# Designing a minibinder for an ABM domain-containing protein

How does a small protein grip a helical surface that mixes oily side chains with polar and charged ones? Burying nonpolar surface favors binding, but any polar group buried along with it needs a partner to replace its water. That is the problem posed by this target, an ABM domain-containing protein from Alphaproteobacteria.

Target sequence: MILIEGTVRIPPANLEKARGVMEQMIRASRAEAGCIDYAYSVDVLDPGLIRVNERWESREALAAHFKTAHMATWRSFFPELGITDRSLRLYEADPEPI

Starting 80-residue binder: SMEELIERLAELAMKFLKGEMTPKDWKEFDKLAEEFAKKYPDEIEKVKEEVEEKYGKDEFSGYSAAAYIFVYLLVYLKKR

All structures and binding outcomes here come from computation, not experiment. Each candidate is compared with the baseline, the best design so far, whose edits it inherits. Edited residues always belong to the binder.

## Trp16, Val21, Leu26 and Ser70

Q: What happens with tryptophan in place of Phe16, valine in place of Met21, leucine in place of Trp26 and serine in place of Phe70?

A: Predicted affinity is far lower, and no reliable pose emerges. In the baseline, Phe16 in helix 1 packs against target Val21, Gln24, Thr73 and Phe77, while loop residue Met21 makes a backbone hydrogen bond with target Gln24. Trp26 in helix 2 covers target Ala28, Ala69 and His70, and Phe70 in helix 4 meets target Thr73. Reshaping three aromatics at once may spoil the fit.

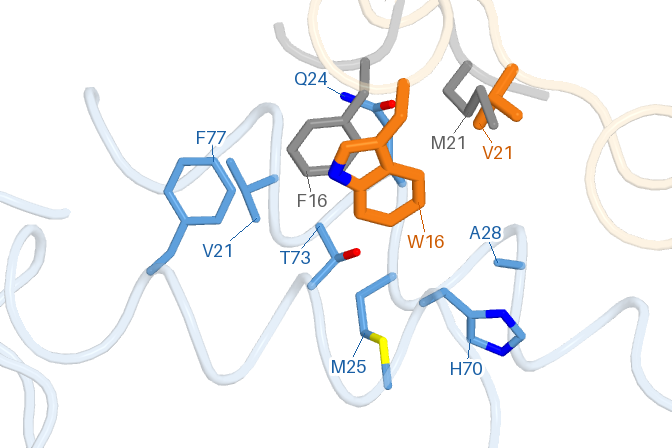
Trp16 and Val21 near target Gln24 and Phe77, with old side chains gray, new ones orange and target residues blue. Throughout, dashed lines are the polar contacts of just the one model drawn; the text counts only contacts that most of the models share.

## Phe26 and Lys70

Q: How about phenylalanine in place of Trp26 and lysine in place of Phe70?

A: The pair is predicted to be very harmful, leaving the pose uncertain. A smaller ring may not span target Ala28, Ala69 and His70, and lysine brings charge to a packing position beside target Thr73.

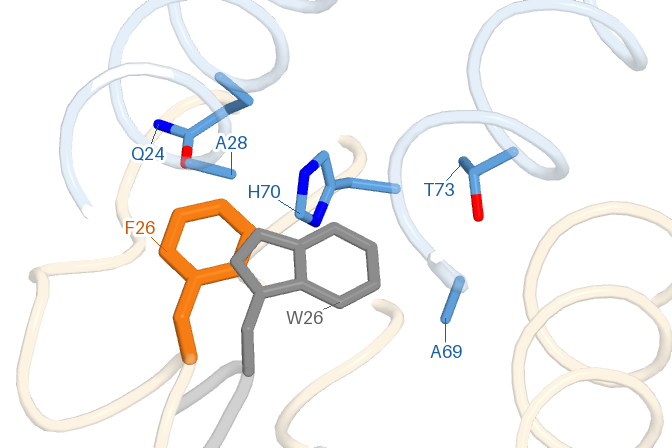
Phenylalanine in place of Trp26, near target Ala28, Ala69 and His70.

## Leu63 and Glu70

Q: What follows from leucine in place of Tyr63 and glutamate in place of Phe70?

A: Predicted affinity falls sharply, with no dependable pose. Tyr63 reaches from a loop to target Phe66, Lys67, Met71 and Ala72. Leucine offers less surface, but the cost of burying glutamate near target Thr73 could equally be responsible.

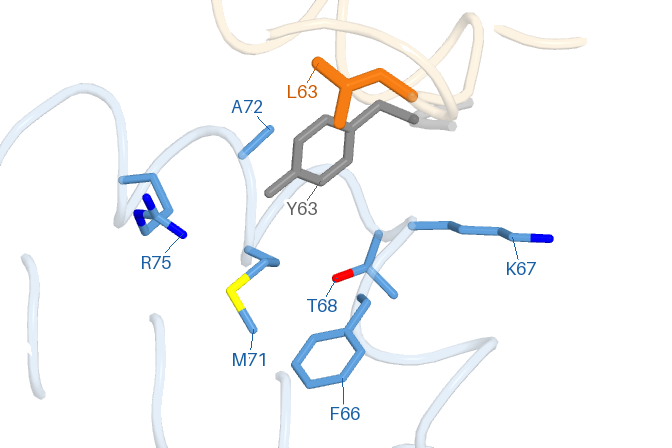
Leucine in place of Tyr63, overlaid on the baseline pose near target Phe66 and Lys67.

## Tyr16, Ser21, Asn59 and Phe63

Q: Consider tyrosine in place of Phe16, serine in place of Met21, asparagine in place of Glu59 and phenylalanine in place of Tyr63. What results?

A: Predicted affinity is much lower, and the binder cannot be placed reliably. Asparagine cannot keep the salt bridge from loop residue Glu59 to target Arg75, and Tyr16 adds a hydroxyl to a largely nonpolar contact. No single edit can be blamed.

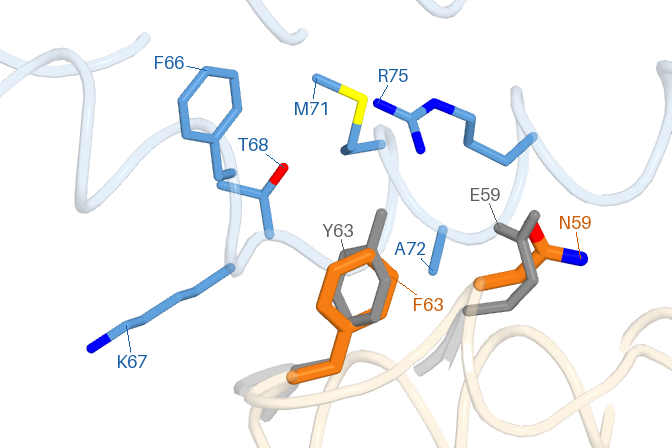
Phe63 and Asn59 near target Phe66, Lys67 and Arg75.

## Arg16 and Leu23

Q: What about arginine in place of Phe16 and leucine in place of Pro23?

A: These edits are predicted to be severely harmful, and the pose is unresolved. Arginine's charge seems ill suited to target Val21 and Phe77. Leucine also replaces a compact helix 2 ring that rests on target Arg27 and Ala31.

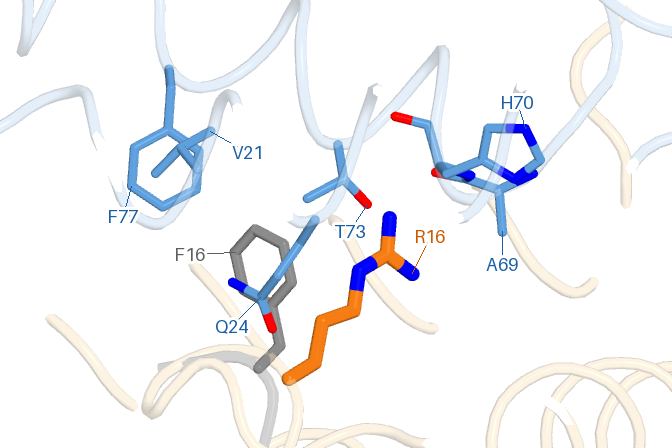
Arginine in place of Phe16, overlaid on the baseline pose near target Val21 and Phe77.

## Ser20, Leu55, Glu60 and Thr67

Q: How does the binder fare with serine in place of Glu20, leucine in place of Tyr55, glutamate in place of Phe60 and threonine in place of Ala67?

A: Predicted affinity drops steeply, with no trustworthy pose. Loop residue Glu20 makes a backbone hydrogen bond with target Gln24, Tyr55 in helix 3 packs against target Ser76, and loop residue Phe60 grazes target Ala72. Ala67 in helix 4 lies close to target Ala69 and Ala72, where branched threonine may lack room.

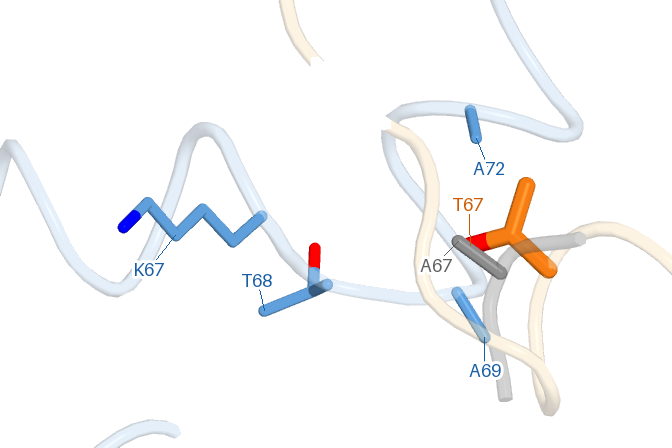
Threonine in place of Ala67, near target Lys67, Thr68, Ala69 and Ala72.

## Met17 and Lys21

Q: What comes of methionine in place of Leu17 and lysine in place of Met21?

A: The pair is predicted to be highly harmful, and docking is uncertain. The contacts do not explain this: Leu17 in helix 1 has no lasting target partner, and a backbone bond to target Gln24 should not require methionine.

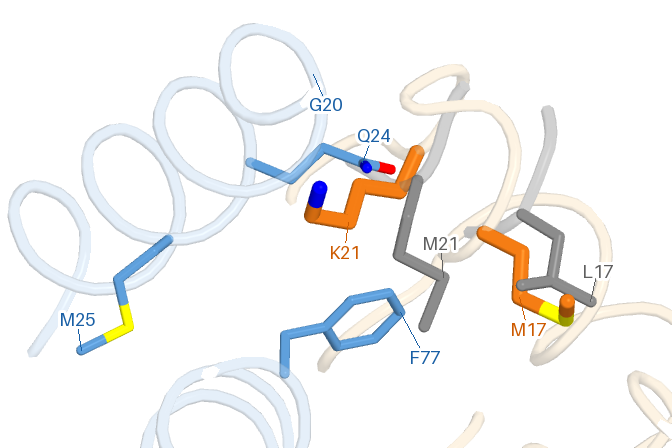
Lys21 and Met17 overlaid on the baseline pose near target Gln24 and Phe77.

## Met70 and Met73

Q: What happens with methionine in place of Phe70 and methionine in place of Leu73?

A: Predicted affinity is higher, and this candidate becomes the baseline. Met70 packs against target Thr73 as the ring did, while neither leucine nor methionine at binder position 73, also in helix 4, steadily touches the target. A flexible nonpolar chain may settle more easily here, though the two edits are not separated.

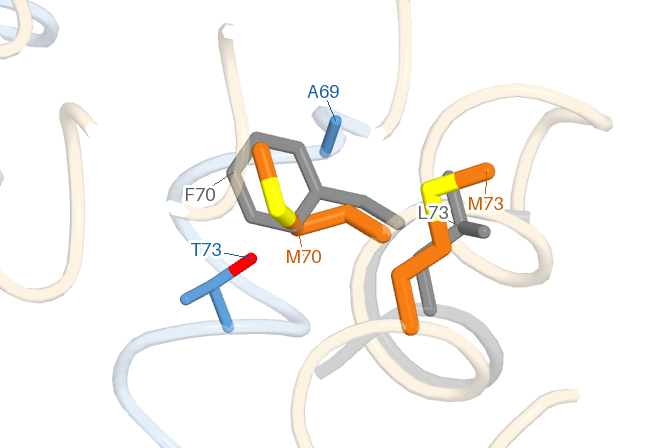
Met70 and Met73 near target Ala69 and Thr73.

## Ile26 and Glu64

Q: How about isoleucine in place of Trp26 and glutamate in place of Ser64?

A: Predicted affinity is far lower, without a settled pose. Trp26 now reaches target Thr73 as well, a breadth that isoleucine probably cannot match. Loop residue Ser64 only brushes target Lys67 and Ala69 in this baseline.

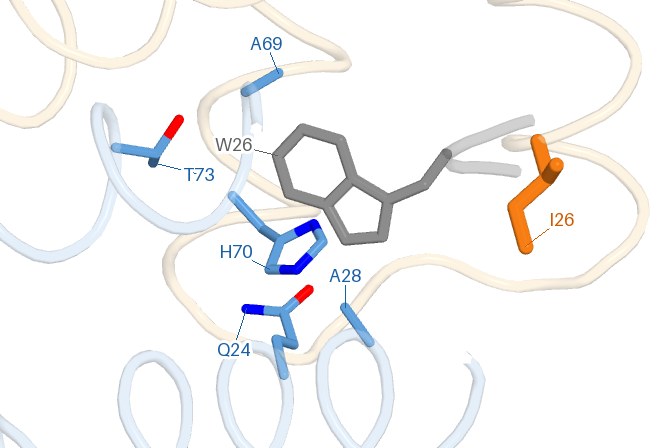
Isoleucine in place of Trp26, overlaid on the baseline pose near target Ala28 and His70.

## Tyr26, Gln63, Pro67 and Glu78

Q: Take tyrosine in place of Trp26, glutamine in place of Tyr63, proline in place of Ala67 and glutamate in place of Lys78. What results?

A: The set is predicted to be very harmful, and no reliable pose remains. Lys78 in helix 4 packs against target Phe77 and pairs with target Glu80, which glutamate would likely repel. Two aromatic contacts also change, and proline may distort helix 4 beside target Ala69.

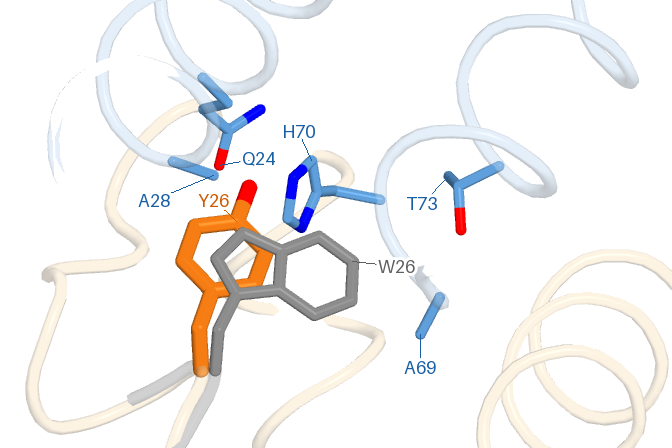
Tyrosine in place of Trp26, overlaid on the baseline pose near target Ala28 and His70.

## Gln66 and Phe78

Q: What follows from glutamine in place of Ala66 and phenylalanine in place of Lys78?

A: Predicted affinity is much lower. Gln66 in helix 4 turns a light touch on target Ala69 into packing, and binder Phe60 gains target Ser76. But Phe78 keeps neither of lysine's partners, binder Glu20 loses its bond to target Gln24, and binder Tyr63 leaves target Lys67 and Met71. The losses apparently outweigh the gains.

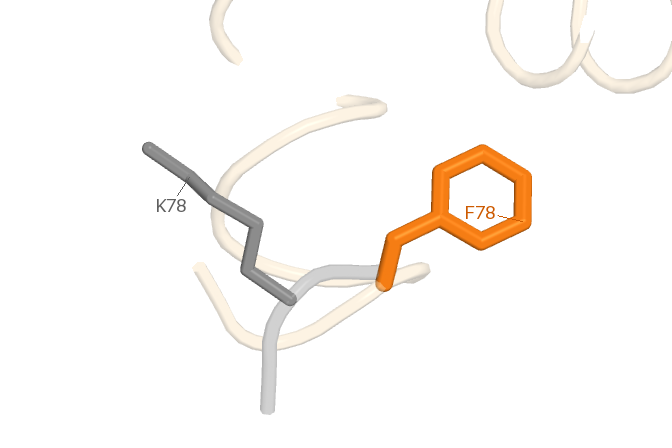
Phenylalanine in place of Lys78, with the old binder overlaid on the new pose and no target residue near enough to draw.

## Tyr15 and Tyr21

Q: What about tyrosine in place of Lys15 and tyrosine in place of Met21?

A: Predicted affinity plunges, and the pose is undetermined. Lys15 in helix 1 skims target Gln24, while Met21 both hydrogen-bonds to it and packs against it. Two bulky rings may crowd this polar contact.

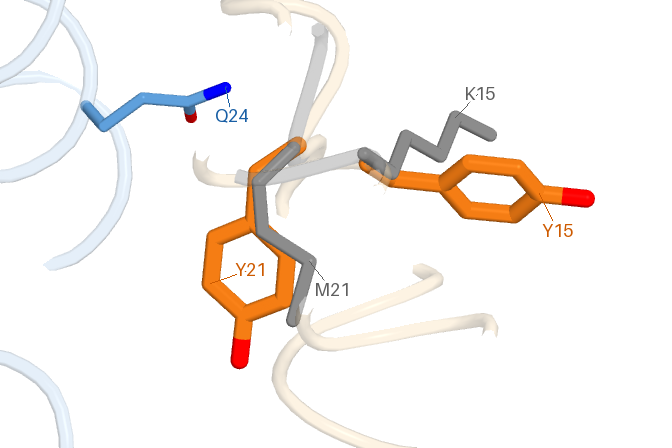
Tyr15 and Tyr21 near target Gln24.

## Ala47, Met63, Pro66 and Ser75

Q: What comes of alanine in place of Val47, methionine in place of Tyr63, proline in place of Ala66 and serine in place of Val75?

A: The combination is predicted to be helpful and becomes the baseline. Met63 keeps target Lys67 and Ala72 but gives up Phe66 and Met71. Pro66, like alanine, grazes target Ala69, and binder positions 47 (helix 3) and 75 (helix 4) still lack steady contacts. Binder Phe60 gains packing on target Ala72 while Met70 loses target Thr73. The contacts alone do not explain the gain; proline may stiffen the start of helix 4.

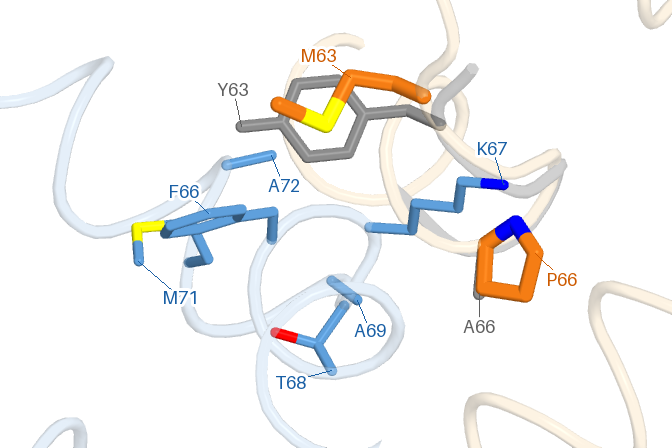
Met63 and Pro66 near target Lys67, Ala69 and Ala72.

## Glu14, Ser59, Asp64 and Gly67

Q: How does the binder fare with glutamate in place of Met14, serine in place of Glu59, aspartate in place of Ser64 and glycine in place of Ala67?

A: Predicted affinity rises, making this the baseline. Ser59 gives up the salt bridge to target Arg75, and position 14 in helix 1 still has no steady partner. Asp64 packs against target Lys67, replacing serine's hydrogen bond to that backbone. Gly67 lightly touches target Ala69 and Ala72. Binder Phe60 gains target Ser76, and Met70 regains target Thr73 as Leu74 loses its packing there. Glycine may allow a closer approach, and aspartate's charge may suit the lysine, but neither is tested alone.

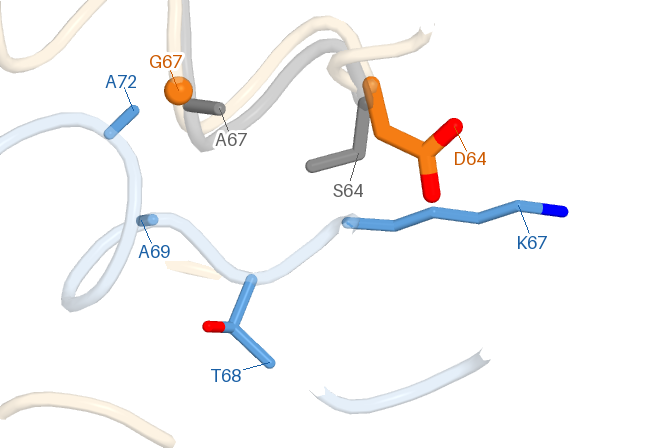
Gly67 and Asp64 near target Lys67, Ala69 and Ala72.

## Gly16 and Phe70

Q: What happens with glycine in place of Phe16 and phenylalanine in place of Met70?

A: The pair is predicted to be extremely harmful, with no credible pose. The starting design accommodates Phe70 against target Thr73, so the likelier cause is removing the ring that covers target Val21 and Phe77.

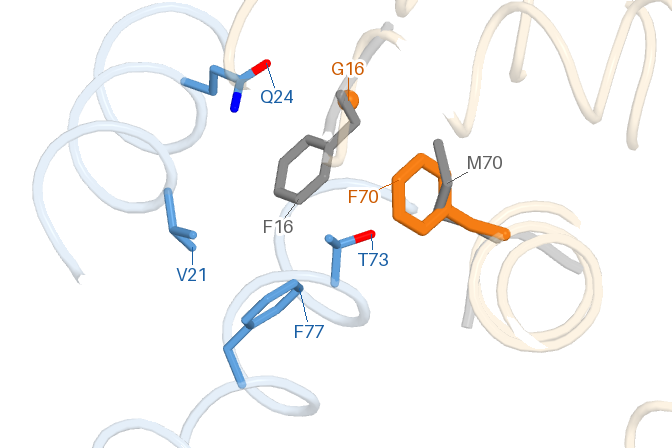
Gly16 and Phe70 overlaid on the baseline pose near target Val21, Thr73 and Phe77.

## Phe17, Val23, Arg55 and Val78

Q: Consider phenylalanine in place of Leu17, valine in place of Pro23, arginine in place of Tyr55 and valine in place of Lys78. What results?

A: Predicted affinity is far lower, and the pose is unclear. Leu17 only brushes target Phe77, but the other edits threaten packing on target Arg27, Ala31 and Ser76. Valine also cannot form a salt bridge with target Glu80.

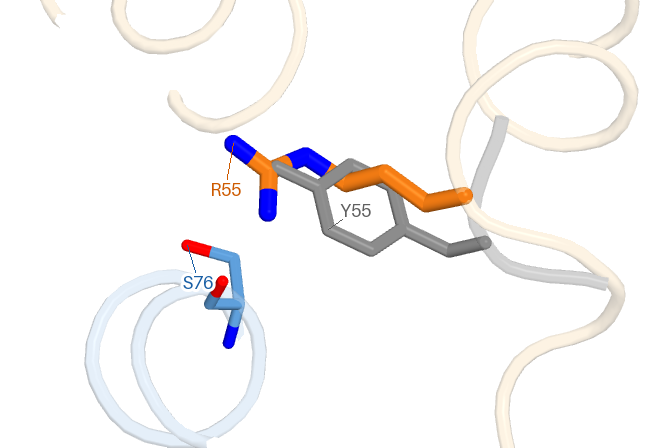
Arginine in place of Tyr55, overlaid on the baseline pose near target Ser76.

## Leu19 and Asn78

Q: How about leucine in place of Gly19 and asparagine in place of Lys78?

A: Predicted affinity falls heavily, with no dependable pose. Gly19 grazes target Gln24 from a loop that leucine might strain. Asparagine lacks the length and charge that lysine offers target Phe77 and Glu80.

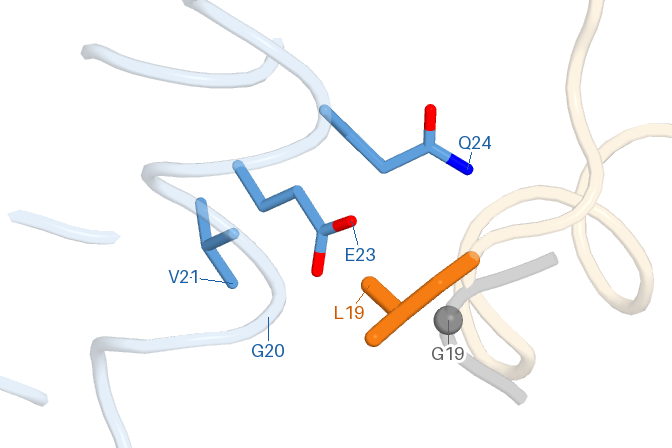
Leucine in place of Gly19, near target Val21 and Gln24.

## Val26 and His74

Q: What follows from valine in place of Trp26 and histidine in place of Leu74?

A: These edits are predicted to be very harmful, and the binder has no reliable placement. Valine probably leaves much of tryptophan's patch uncovered, while histidine adds polarity where Leu74 in helix 4 lightly touches target Thr73 and Phe77.

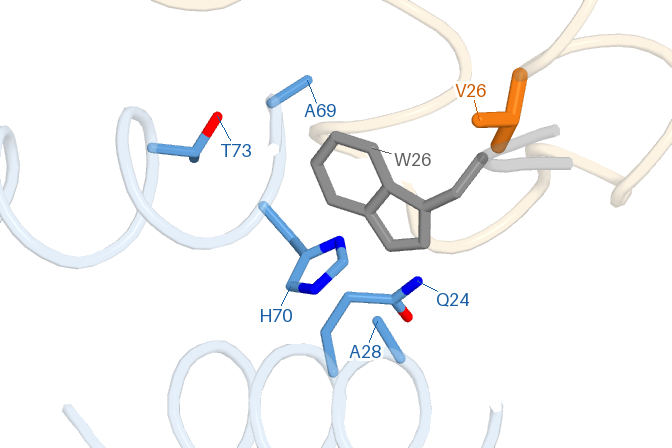
Valine in place of Trp26, near target Ala28, Ala69 and His70.

## What this target wants from a binder

The best design carries Glu14, Ala47, Ser59, Met63, Asp64, Pro66, Gly67, Met70, Met73 and Ser75. Its interface is modelled confidently, with predicted affinity far above the start.

Final sequence: SMEELIERLAELAEKFLKGEMTPKDWKEFDKLAEEFAKKYPDEIEKAKEEVEEKYGKDSFSGMDAPGYIMVYMLSYLKKR

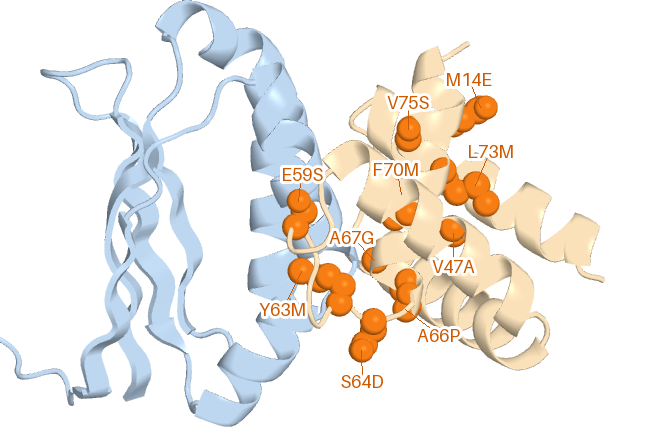
The final complex, with the target pale blue, the binder pale orange and side chains that differ from the start as orange spheres.

Because edits come in groups, lessons about single positions are inferences. The predictions favor keeping Phe16 against target Val21 and Phe77, broad Trp26 across target Ala28, Ala69, His70 and Thr73, and long, positive Lys78 beside target Phe77 and Glu80. They also favor preserving the binder's Glu20 and Met21 backbone bonds to target Gln24, and compact Pro23 against target Arg27 and Ala31.

Around target Ala72, Thr73 and Ser76, the favored binder side chains are mostly nonpolar: Tyr55, Phe60, Met63, Met70 and Val71. A tiny residue at binder position 67 and aspartate facing target Lys67 fit the best model, while the salt bridge to target Arg75 appears dispensable. The predictions argue against shrinking Trp26, replacing Phe16, removing the positive charge of Lys78, crowding target Gln24, or putting a polar or charged side chain at binder position 70.